Client: The target is a DUF1579 domain-containing protein from Chlamydiota: MSVKHPFFLCPGEWLGEGKIGFSASDEELQFYTHWNILDSGDVQLGQKNVRCTQEVEMQDAADEKMFNRFHFTEIGIQSFKILLENEQIGTVFGEGIIEKDKVAWEFRGHPHIEGFEVYTLGENGEYEFHAEYISPEGYRSIINGRIWKKQYSKKS

The starting minibinder is: MYSKETKKELKKLIKVYKKLKKEFPKEAKRLKAFVKAIAKSIKKGKPLYFEPYEAFYLKYLAKRLERKNTKDALEFASVYKKLLKIMKEEQQ

Where do they meet?

Consultant: Every structure and outcome here is a computer prediction, with no binding measured in an assay. The target offers strands rich in hydrophobic and aromatic residues, including I20, F22, L29, V56, M58, M66, Y133, Y139 and I143. Around them run loops carrying acidic residues such as D26, E27, E64 and E87. The binder lays its third helix and the preceding loop across this surface, flanked by its second and fourth helices.

Client: What happens if the binder carries Y57M?

Consultant: The predicted effect is negative. On the third helix, Y57 rests against target F22 and L29 and hydrogen-bonds to target E27. Methionine keeps the hydrophobic contacts but has no hydroxyl, so the lost bond is a likely cost.

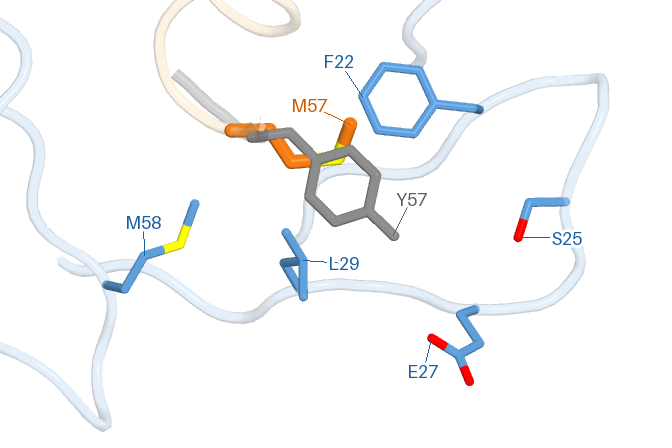
Y57M with target F22, E27, L29 and M58, showing the old side chain in gray, the new one in orange and target residues in blue. Only one of the repeated predictions is pictured each time, with dashes for its possible hydrogen bonds; the description keeps to bonds found in a majority of the models.

Client: What about Y53K, on the same helix?

Consultant: Its predicted effect is strongly negative. Y53 nestles among target I20, M66, Y133 and I143, whereas the lysine candidate has no reliable bound position. Burying a charge in that largely nonpolar pocket is probably too costly.

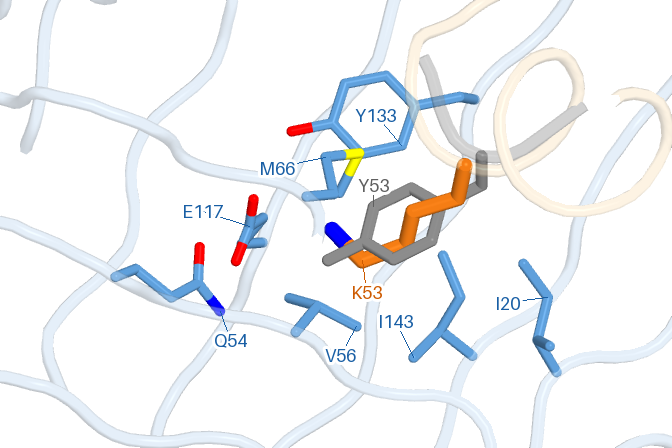
Y53K near target I20, M66, Y133 and I143.

Client: And Y49N/P52A/F56V?

Consultant: The predicted effect is strongly negative, and the binder's placement becomes uncertain. Originally, Y49 touches target H112 and P136, P52 meets target N86 and I89, and F56 covers target V56, M58 and M66. Each replacement is smaller, so lost packing is plausible, though no one mutation can be blamed.

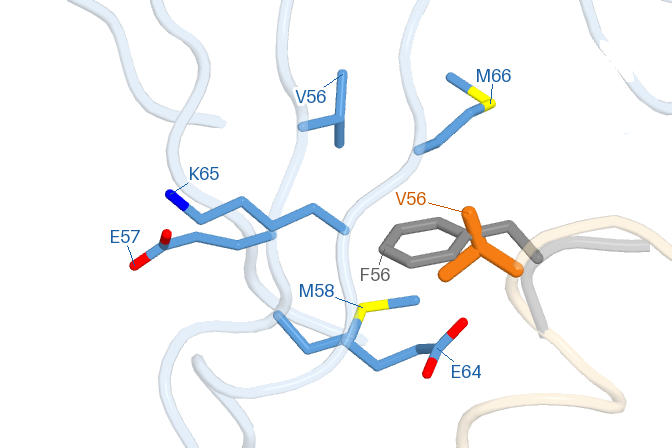
F56V, laid onto the earlier design's pose, near target V56, M58 and M66.

Client: How does R30N/A37W/Y53I fare?

Consultant: It has a negative predicted effect. On the second helix, N30 trades a salt bridge to target E27 for hydrogen bonds to S25 and E27, while W37 spreads over target S135, E137 and Y139. I53 stays in the pocket but loses target M66. The new contacts may not repay the missing ring and charge.

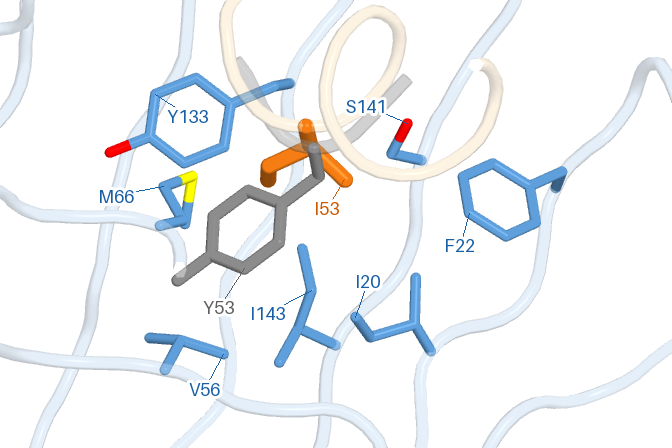
Y53I near target I20, F22, M66, Y133 and I143.

Client: What does F56L do alone?

Consultant: The predicted effect is positive, making this candidate the current lead. Leucine retains phenylalanine's hydrophobic partners, target V56, M58 and M66, and may fit them more comfortably. Elsewhere, binder P52 reaches target M66, and binder R30 and K40 gain salt bridges to target D26 and E137, so the benefit may not be purely local.

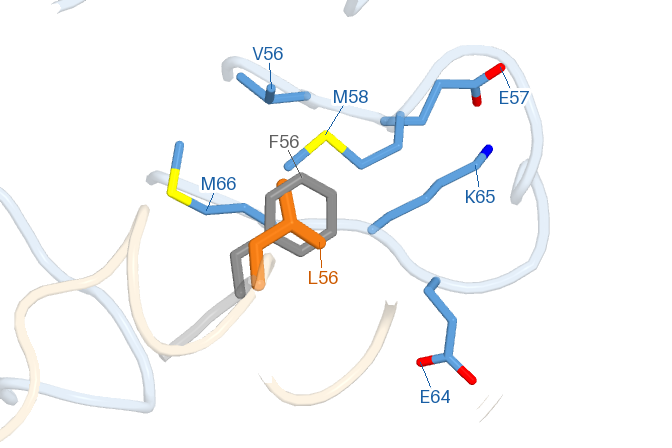
F56L near target V56, M58, K65 and M66.

Client: Suppose we add F34Y/E51P/A55Y?

Consultant: Together they have a positive predicted effect, and all join the current lead. In the loop before the third helix, P51 gives up glutamate's hydrogen bond to target S141 but extends its packing from target I113 and Y133 to I134, S135 and Y139. Proline may also steady the loop. Y55 reaches beyond target Q88 to I89, while Y34 touches target A24 as phenylalanine does. Their individual shares are unknown.

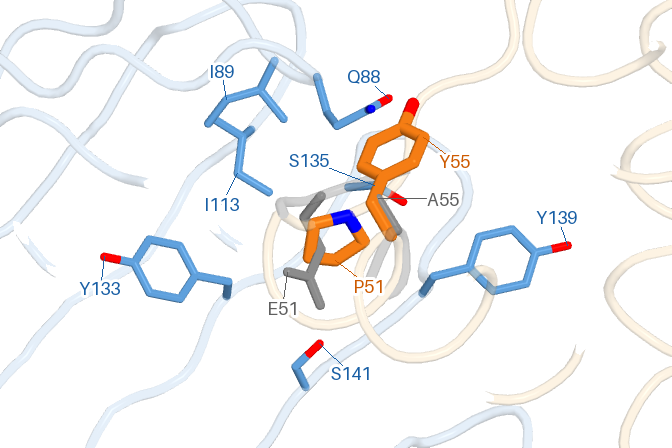
E51P and A55Y near target Q88, I89, I113, Y133 and Y139.

Client: How about P51L/Y60Q/K88F?

Consultant: Against the current lead, the predicted effect is negative. L51 keeps proline's partners and adds target R140, but binder P52 and Y53 lose target Y133. Q60 bonds to the target backbone at Q59 while surrendering tyrosine's contact with L29. On the fourth helix, F88 touches target Q88 but drops lysine's bond to the E87 backbone. Any of these losses could matter.

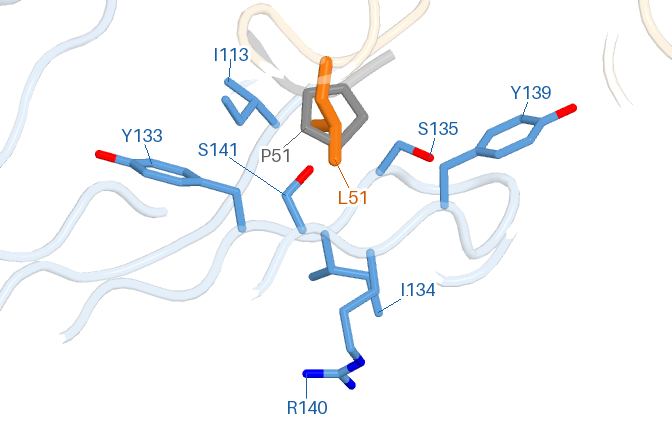
P51L near target I113, Y133, Y139 and R140.

Client: What comes of Y53R/L56K/Y57R?

Consultant: A strongly negative predicted effect, with no dependable binding arrangement. The replaced side chains cover a hydrophobic stretch that includes target I20, F22, L29, M58 and M66. Positive charges probably suit it poorly, despite the acidic loops nearby.

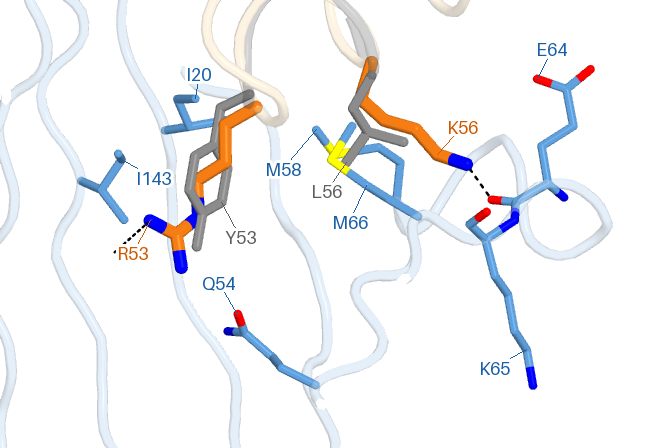
Y53R and L56K near target I20, M58, E64, M66 and I143.

Client: And R30N/Y49H/P51Y?

Consultant: Here the predicted effect is negative. N30 hydrogen-bonds to target E27 but forfeits arginine's salt bridges to D26 and E27. H49 keeps a bond to target H112 and adds E137. Y51 gains target I89 while leaving I134, S135 and Y139, and binder P52 loses target I113 and Y133. As with leucine, a bulkier residue at 51 may unsettle its neighbors.

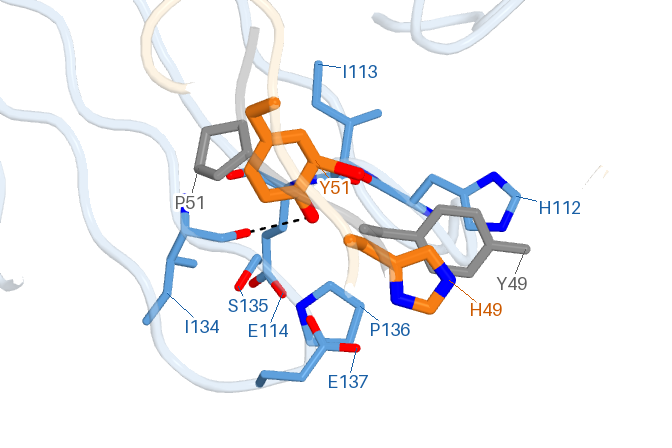
P51Y and Y49H near target H112, I113, S135, P136 and E137.

Client: What about K88R by itself?

Consultant: The predicted effect is neutral, so the current lead stays. Lysine's hydrogen bond to the target backbone at E87 gives way to arginine's bond to target Q88, apparently an even exchange.

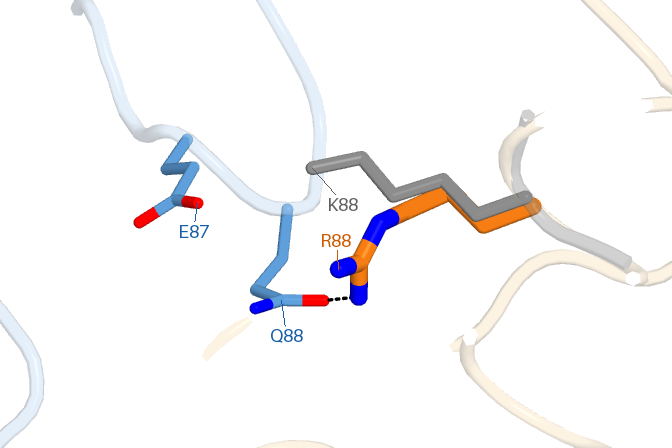
K88R near target E87 and Q88.

Client: And E54D?

Consultant: That is also neutral in predicted effect and is not adopted here. The shorter acid, on the third helix, still touches target F22 but no longer bonds to target S141, suggesting that this bond is dispensable.

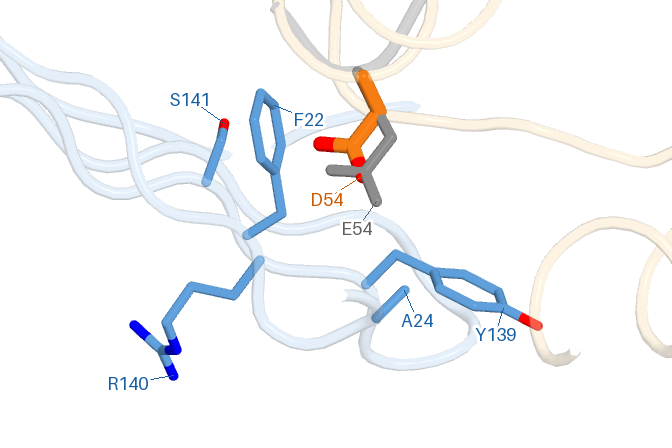
E54D near target F22, Y139 and S141.

Client: How does R30K/A37D/K63R compare?

Consultant: The predicted effect is neutral, leaving the current lead in place. K30 keeps the salt bridge to target D26 but not to E27. D37 adds a hydrogen bond to target Y139, while R63 only grazes target D63, lysine's salt-bridge partner. Gains and losses may cancel.

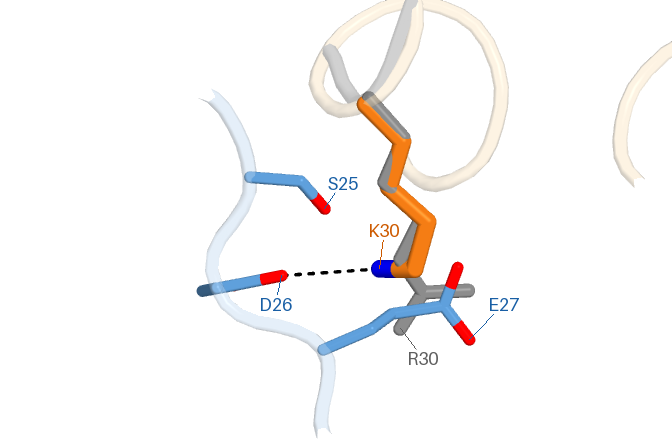
R30K near target S25, D26 and E27.

Client: What happens with A37I/F50Y/Y57M?

Consultant: Their predicted effect is strongly negative. I37 and Y50 both lose the original residues' contact with target Y139, as does binder P51. M57 lacks tyrosine's hydrogen bonds to target S25 and E27. Since Y57M is unfavorable alone, it probably contributes, and uncovering Y139 may deepen the loss.

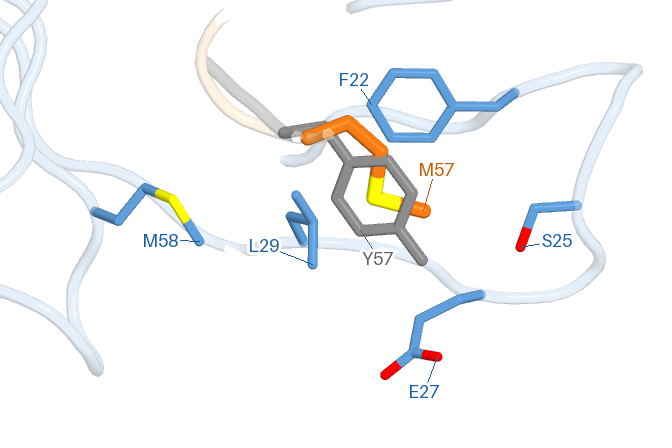
Y57M near target F22, S25, E27, L29 and M58.

Client: And A37W/Y53L/L56E?

Consultant: For this candidate, the predicted effect is strongly negative. W37 extends from target Y139 to S135 and E137, but L53 loses target Y133, and E56 loses target V56 and K65. Glutamate also puts a charge against target M58 and M66. A weakened hydrophobic center is a plausible cause.

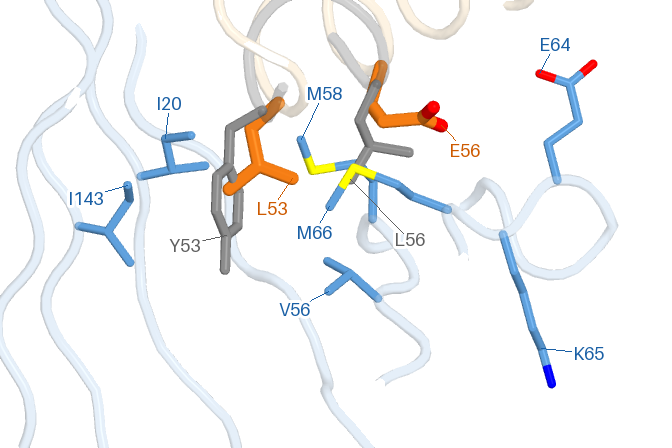
Y53L and L56E near target I20, V56, M58, M66 and I143.

Client: What about K29R/L48A/E54W?

Consultant: The predicted effect is strongly negative. Binder positions 29 and 48 have little target contact before or after. W54 keeps target F22 and trades the S141 bond for contacts with S23, Y139 and R140, while binder Y34 loses target A24 and binder P52 loses target Y133. The large ring may crowd the interface, though the contacts do not clearly explain so large a drop.

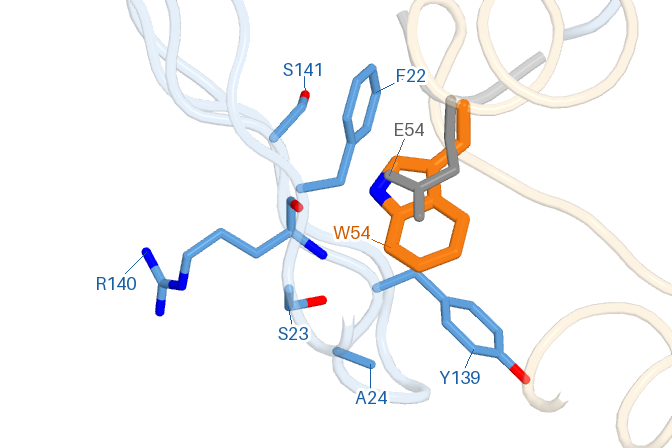
E54W near target F22, S23, Y139 and R140.

Client: How does A37S/E54D/K81R do?

Consultant: Its predicted effect is positive, and it becomes the current lead. S37 adds a hydrogen bond to alanine's packing against target Y139, and the backbone of binder A33 bonds there too. On the fourth helix, R81 forms a salt bridge to target E64, where lysine has no lasting contact. D54 keeps target F22 without the S141 bond. Because E54D alone is neutral, the gain probably involves S37, R81 or the combination.

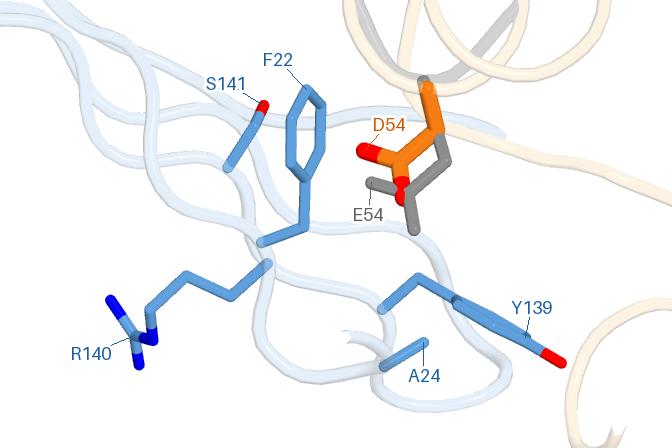
E54D near target F22, A24, Y139 and S141.

Client: Which design is best overall?

Consultant: That candidate, with predicted binding far better than the start and a confidently modelled interface. It carries F34Y/A37S/E51P/E54D/A55Y/F56L/K81R.

Its sequence is: MYSKETKKELKKLIKVYKKLKKEFPKEAKRLKAYVKSIAKSIKKGKPLYFPPYDYLYLKYLAKRLERKNTKDALEFASVYRKLLKIMKEEQQ

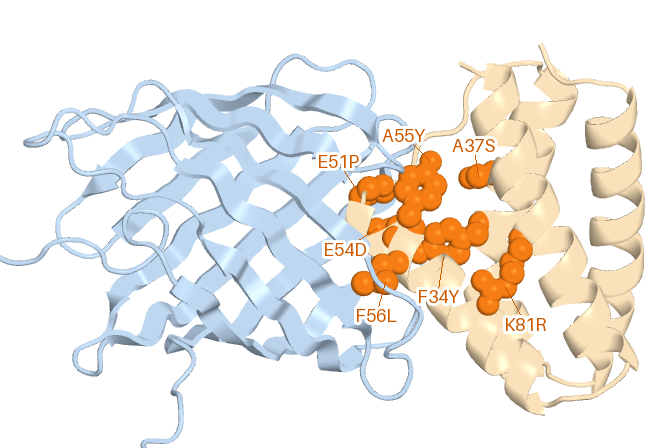
The final complex, with the target pale blue, the binder pale orange and side chains that differ from the start as orange spheres.

Client: So what does this target want from a binder?

Consultant: The predictions favor a hydrophobic center on the binder's third helix. That means tyrosine at 53 against target I20, M66, Y133 and I143, leucine at 56 against target V56, M58 and M66, and tyrosine at 57, packing against target F22 and L29 while bonding to S25 and E27.

Around that center, they favor proline at binder position 51, tyrosine at 55 and continued coverage of target Y139 by F50 and a small residue such as S37, although the evidence comes from combined mutations. Basic side chains suit the rim, with binder R30 facing target D26 and E27, and R81 facing target E64. Binder position 54 accepts either acid, and 88 accepts lysine or arginine.

The predictions argue against charges at binder positions 53, 56 and 57, against giving up the tyrosines at 53 or 57, and, more tentatively, against bulky replacements at 37, 51 and 54, even where those add contacts.